The target is a DUF1488 family protein: MNIYRHTFTAVCPNDAEVIVYSLEIRSPQMILVEHIKTATALIKEGYQEQIADELAERFGGDQVIKAVHQGVEIETVRLSG

The starting nanobody is: QVQLVESGGGLVQPGGSLRLSCVASGFTFSTYSRAFMGWFRQAPGKEREGLSQISVRSGGLTSYSDSVKGRFTISRDNAKNTVYLQMNSLKPEDTAVYYCVAEIRDSGGNYLYWGQGTQVTVSS

In silico complex, binder last:
């Protein structure tokens, strides 16, 4: 079991604000660091729920992303089941 | 084995257009709902810059970097196993090697593949 932590940015489609996301992936399978960096570098824009769905699809495992939107901290959880 | 082959690069005048193609082999877009395709570029002496991504499934995220938004369009043709980058209103600062990337997840793991790149040169 590895725990990967990464920070990336993406633009909110609604108000064009740059949002800083904290990503945590808990995976029993090895994931290359380059793969995490490359995938998050391609996620330029999206709502937090959409970004969470994409990262869950791309990497699997148990995932949490956190960001602050207009002063409200939102934690989005996706479990592999 | 997975291979990505880019084409469509070349020399173009400022304000011109090019269409890049990336043909994938070794997997099939139509049967692989978890594949993601994207474009990066790298100018001499600079870090790679992510430009755009597209999911091979309907309804996935499509995104563009601010440097190309409104000028470049990513698209796909699942029947041809191909992703495109339509580049309009080209500027000298778009001069770079353009790389196709594929992200694939299956029961065996997570995989990242790169093409060899295609040169785009924008000059008078």
């Amino acid at each position: 079991m590895n725990i990967y932590r990464h920070t990336f940015t993406a633009v909110c489609p609604n108000d064009a604000e740059v949002i800083v996301y904290s990503l945590e992936i808990r995976s029993p399978q090895m994931i290359l660091v380059e793969h995490i960096k490359t995938a998050t570098a391609l996620i330029k824009e999206g709502y937090q729920e959409q970004i969470a769905d994409e990262l869950a699809e791309r990497f699997g495992g148990d995932q949490v992303i956190k960001a602050v939107h207009q002063g409200v901290e939102i934690e989005t959880v996706r479990l592999s089941g | 084995q997975v291979q990505l082959v880019e084409s469509g690069g070349g020399l173009v005048q400022p304000g011109g257009s090019l269409r890049l193609s990336c043909v994938a082999s070794g997997f099939t877009f139509s049967t692989y709902s978890r594949a993601f395709m994207g474009w990066f570029r790298q100018a001499p002496g600079k870090e790679r810059e992510g430009l755009s991504q597209i999911s091979v499934r309907s309804g996935g995220l499509t995104s563009y970097s601010d440097s190309v938004k409104g000028r470049f369009t990513i698209s796909r043709d699942n029947a041809k196993n191909t992703v495109y980058l339509q580049m309009n209103s080209l500027k000298p600062e778009d001069t770079a090697v353009y790389y196709c990337v594929a992200e694939i997840r299956d029961s065996g793991g997570n995989y990242l593949y790169w093409g060899q790149g295609t040169q785009v040169t924008v000059s008078s």

All structures and binding outcomes here are computed rather than measured.

Step 1. Binder L61, in CDR2, rests on target Q50, I51 and E54, and binder L112, in CDR3, on target E34, H35 and T38. What does L61→R + L112→H do?

Prediction: Computed binding is about unchanged, and the start remains the current lead. R61 forms a salt bridge with target E54 and a hydrogen bond to the E45 backbone but leaves I51, while H112 loses target E34. Gains and losses may cancel.

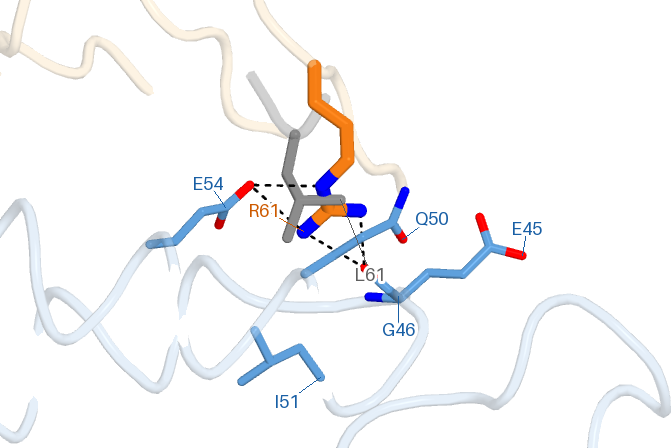
L61→R near target E45, Q50, I51 and E54, with the old side chain gray, the new one orange and target residues blue. In every panel, a dashed line is a polar contact in that particular model; the text counts only contacts that most of the models share.

Step 2. Binder R57 (CDR2) makes a salt bridge with target E57, and binder N110 (CDR3) touches target F59. How does R57→H + N110→R fare?

Prediction: The pair is predicted to impair binding severely and is dropped. The complex cannot be modelled reliably. Histidine, shorter and mostly neutral, probably forfeits the salt bridge, and arginine may crowd target F59.

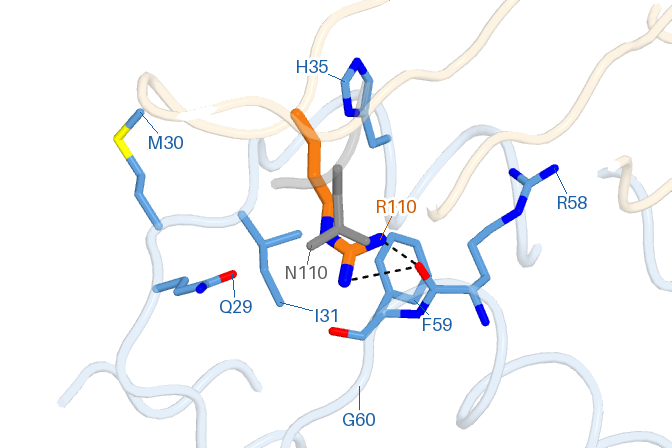
N110→R with target H35, R58 and F59.

Step 3. Binder F36 (CDR1) lies against the target's helical E54, E57 and R58, and binder L61 also meets E54. What follows from F36→Y + L61→Y?

Prediction: Computed binding goes up, making this the current lead. Y36 hydrogen-bonds to target E57 while still touching R58, and Y61 lies against target E54. Tyrosine plausibly suits this charged surface by combining a ring with a hydroxyl, though neither mutation is tested alone.

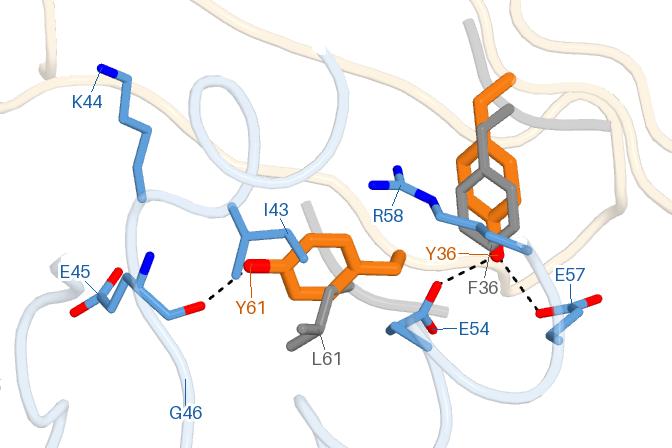
F36→Y + L61→Y with target E54, E57 and R58.

Step 4. Binder R34 (CDR1) grazes target E57. Binder E103 (CDR3) touches target H35 and A39 and pairs with the charge of R58. What comes of R34→H + E103→M?

Prediction: These mutations are predicted to strengthen binding, and both are carried forward. H34 hydrogen-bonds to the target's E57 backbone, and M103 spreads across target H35, T38, A39 and L42. Covering this largely nonpolar helix face may be worth more than the lost salt bridge.

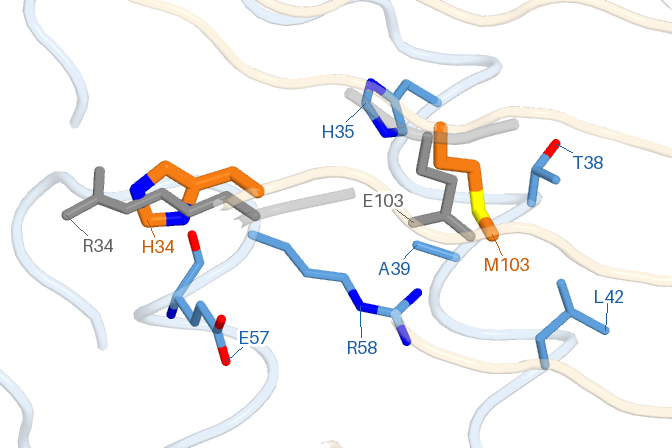
R34→H + E103→M with target H35, T38, A39, L42 and E57.

Step 5. Binder Y36 now hydrogen-bonds to target E54 and E57, while binder V101 (CDR3) just reaches target T38 and L42. Does Y36→D + V101→M help or hurt?

Prediction: The variant is expected to be a much weaker binder and is set aside. D36 pairs with target R58 but gives up both glutamates, and M101 meets target T38. A negative charge near target E54 and E57 is the likely liability.

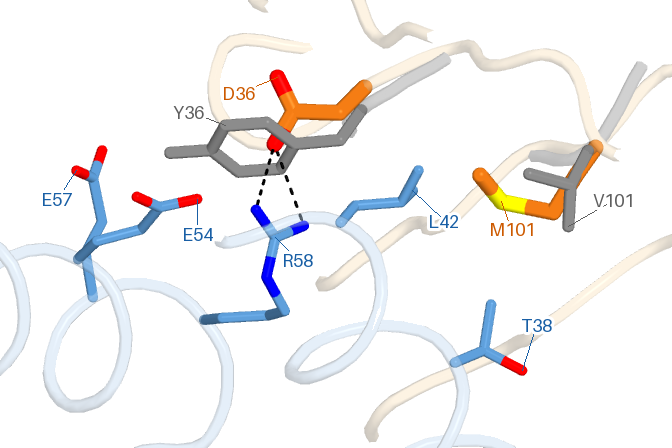
Y36→D + V101→M with target T38, L42, E54, E57 and R58.

Step 6. Binder G38 (CDR1) skims target L42. Binder Q53 (CDR2) leans on that leucine and hydrogen-bonds to its backbone and to target R58. What about G38→V + Q53→I?

Prediction: Computed binding goes down sharply, so the current lead stands. No dependable arrangement emerges. The branched side chains may not fit around target L42, and isoleucine cannot replace glutamine's side-chain hydrogen bonds.

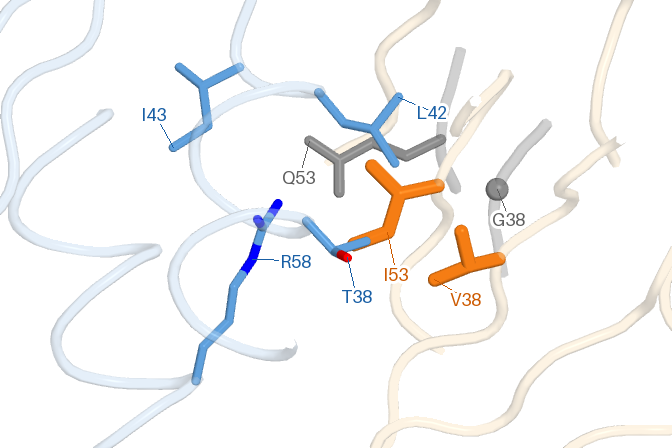
G38→V + Q53→I with target T38, L42, I43 and R58.

Step 7. Binder Y61 contacts target I43, E54 and the E45 backbone, and binder Q53 links target L42 and R58. How does Q53→L + Y61→R compare?

Prediction: It is predicted to diminish binding greatly and is not kept. The binder's placement is uncertain, so contacts offer no explanation. R61 is tolerated in step 1, suggesting that the cost lies in losing tyrosine or in this combination.

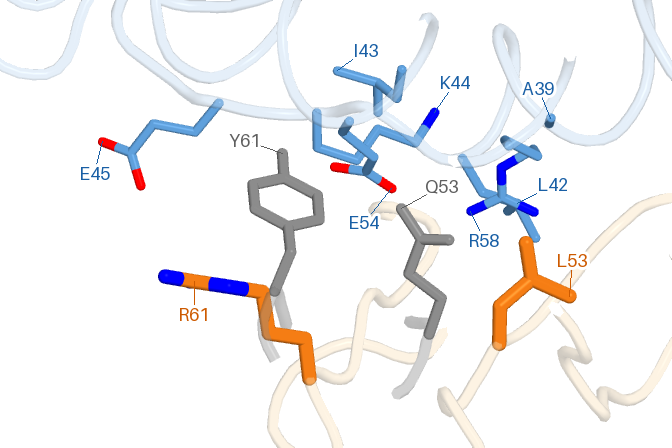
Q53→L + Y61→R with target L42, I43, E45, E54 and R58.

Step 8. Binder M103 covers target H35, T38, A39 and L42, sharing L42 with binder Q53. What happens with Q53→L + M103→E?

Prediction: The pair is predicted to weaken binding, leaving the current lead in place. E103 regains its salt bridge to target R58 and hydrogen-bonds to H35, but abandons T38 and L42. L53 touches target L42 without hydrogen bonds. Like step 4, this suggests that nonpolar coverage matters more than charge at binder position 103.

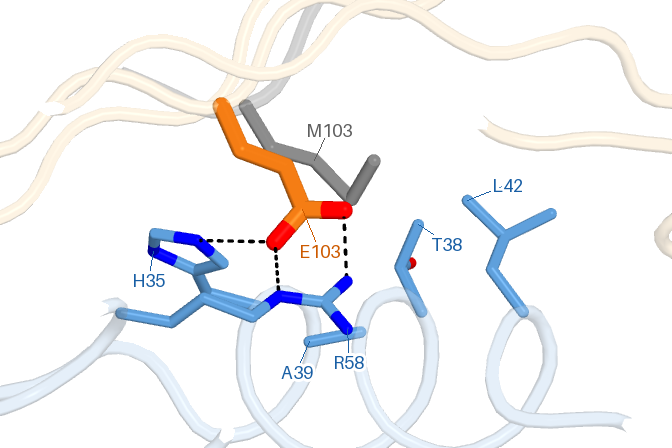
M103→E with target H35, T38, A39, L42 and R58.

Step 9. In the binder's CDR3, V101 brushes target T38 and L42, and I104 brushes target H35. What is the effect of V101→Y + I104→F?

Prediction: A far weaker binder is expected, and neither mutation stays. The model gives no trustworthy complex. Light contact need not mean spare room, and the rings may clash or reshape the loop.

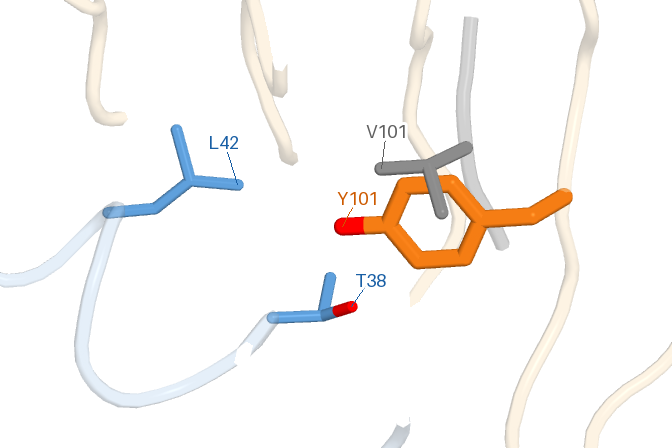
V101→Y with target T38 and L42.

Step 10. Binder R105 (CDR3) hydrogen-bonds to the target's E57 backbone and lies along R58 and F59. Binder N110 now touches target H35. Where does R105→H + N110→L take binding?

Prediction: Computed binding falls steeply, and the variant is discarded. Its contacts are uncertain. Histidine may lack the reach for the backbone bond, and leucine removes a polar amide.

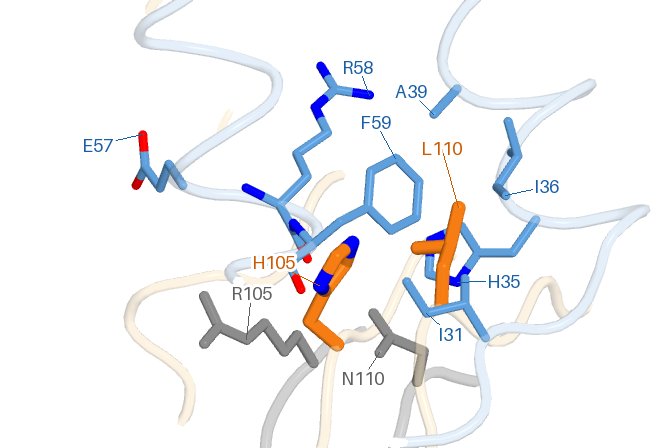
R105→H + N110→L, overlaid on the earlier design's pose, with target H35, E57, R58 and F59.

Step 11. Binder Y36 sits against target E54, E57 and R58, with binder V101 at the edge of target T38 and L42. What does Y36→D + V101→Q bring?

Prediction: It is predicted to weaken binding greatly and is dropped, with no reliable structure to inspect. Aspartate is shared with step 5, which points to repulsion from the target glutamates, although both variants also lose V101.

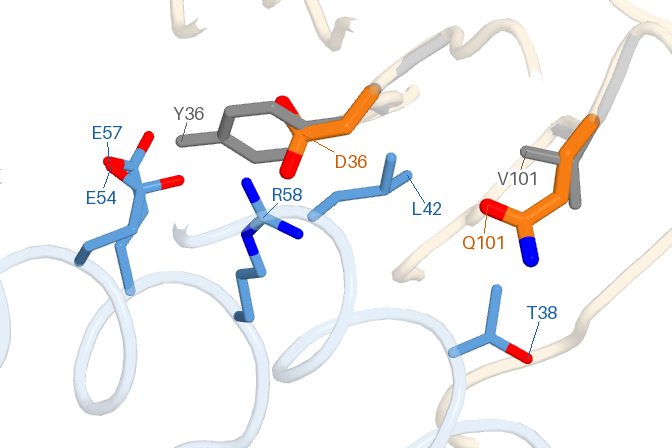
Y36→D + V101→Q, overlaid on the earlier design's pose, with target T38, L42, E54 and E57.

Step 12. Binder Q53 hydrogen-bonds to target L42 and R58, and binder Y111 (CDR3) only grazes target H35. How does Q53→L + Y111→N perform?

Prediction: The pair is predicted to impair binding heavily, so the current lead holds. L53 stays on target L42 without hydrogen bonds, binder M103 slips off L42, and N111 still grazes target H35. These shifts hardly explain so large a loss; perhaps Y111 supports the shape of CDR3.

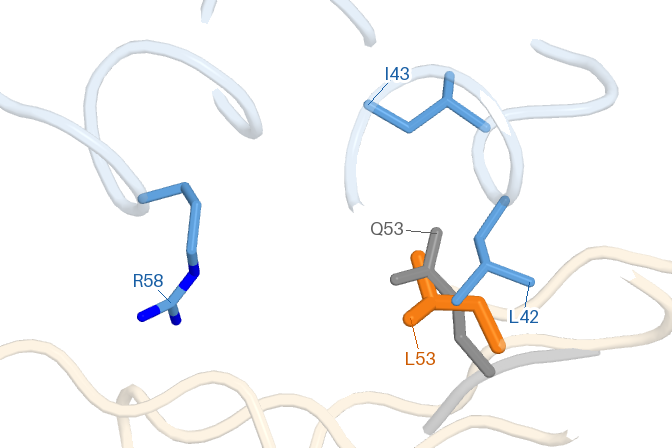
Q53→L with target L42, I43 and R58.

Step 13. Binder Y36 has hydrogen bonds to target E54 and E57, as binder Q53 does to target L42 and R58. What results from Y36→F + Q53→L?

Prediction: Computed binding stays roughly level, and the current lead is retained. Those hydrogen bonds vanish, but F36 rests on target E54 and R58, and L53 on target L42. A regained bond from binder S63 to the target's K44 backbone may compensate. L53 can thus be tolerated, so it cannot simply be blamed for earlier losses.

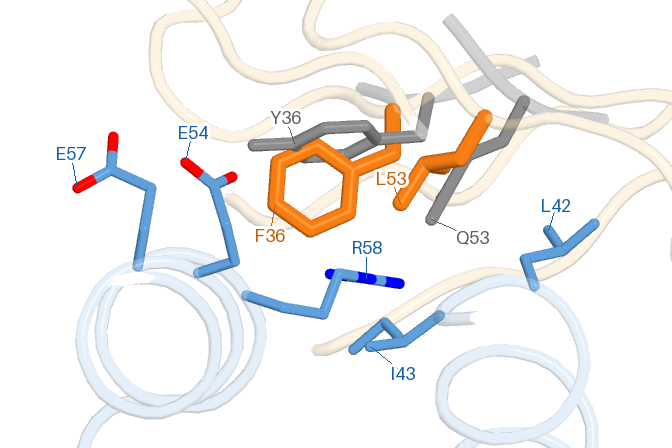
Y36→F + Q53→L with target L42, E54, E57 and R58.

Step 14. Binder Y36 faces target E54, E57 and R58, while binder L112 lies on target E34, H35 and T38. What does Y36→K + L112→T do?

Prediction: The pair is predicted to boost binding and becomes the current lead. K36 forms salt bridges with target E54 and E57. T112 touches target H35 and hydrogen-bonds to R58, while binder Q53 shifts its hydrogen bonding to target E54. Charge complementarity is a likely reason, consistent with the aspartate variants, but threonine may share the credit.

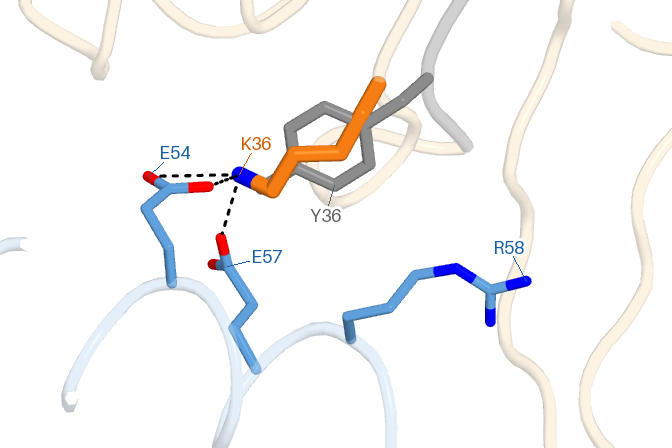
Y36→K with target E54, E57 and R58.

Step 15. Binder Q53 now contacts target L42 and E54. Binder N110 hydrogen-bonds to target H35 and R58 and touches F59. How does Q53→E + N110→R turn out?

Prediction: This is expected to be a much weaker binder and is not adopted. No clear binding geometry emerges. Like charges may repel at both sites, with E53 near target E54 and R110 near target R58.

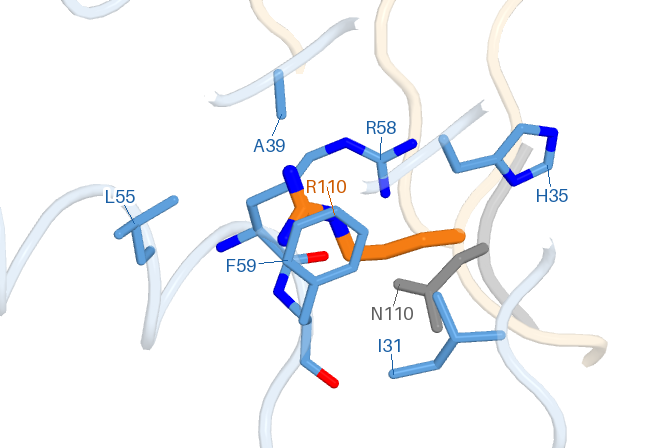
N110→R, overlaid on the earlier design's pose, with target H35, R58 and F59.

Step 16. Binder M103 nestles among target T38, A39, L42 and R58, and binder N110 meets target H35, R58 and F59. What follows from M103→F + N110→Q?

Prediction: Computed binding drops a long way, and the current lead stays. The modelled complex is too uncertain to read. A rigid ring may not fit where flexible methionine does, and a longer amide may miss target R58.

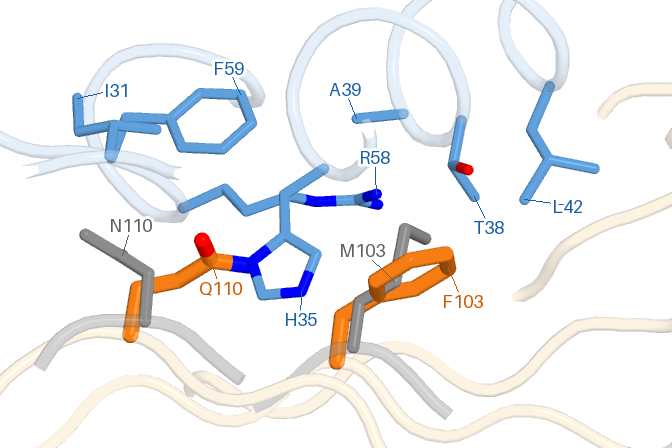
M103→F + N110→Q with target H35, T38, L42, R58 and F59.

The best design comes from step 14 and is predicted to bind far better than the start, with a confidently modelled interface. It carries R34→H + F36→K + L61→Y + E103→M + L112→T.

Its sequence is: QVQLVESGGGLVQPGGSLRLSCVASGFTFSTYSHAKMGWFRQAPGKEREGLSQISVRSGGYTSYSDSVKGRFTISRDNAKNTVYLQMNSLKPEDTAVYYCVAMIRDSGGNYTYWGQGTQVTVSS

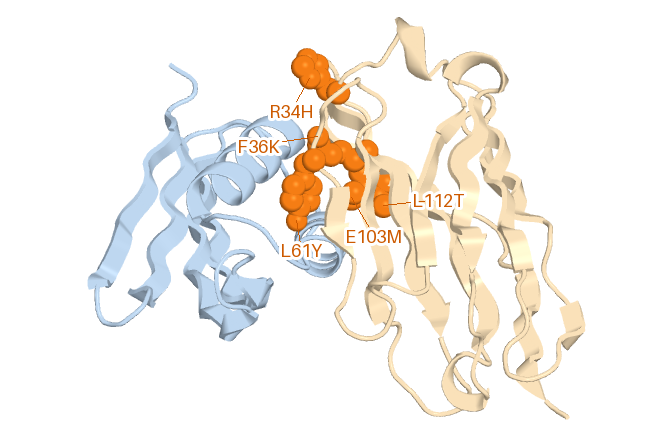
The whole final complex, with the target pale blue, the binder pale orange and side chains that differ from the start as orange spheres.

Because the mutations come in pairs, preferences at single positions are inferences. The predictions favor positive charges and hydrogen-bond donors facing target E54 and E57, supplied by binder K36, R57 and H34, with binder Y61 laying a ring against target I43 and E54. Over target T38, A39 and L42 they favor nonpolar cover, from flexible M103 and the binder's framework F40 and W114. Around target H35, R58 and F59 they favor compact polar side chains, binder N110 and T112, alongside the long reach of binder R105. Framework G50, S65 and K69 hold the target's K44–E45 loop, though they are never varied.

The predictions argue against acidic residues at binder positions 36, 53 and 103, added bulk at 38, 101, 104 and 110, a ring at 103, and replacing binder R57, R105 or Y111.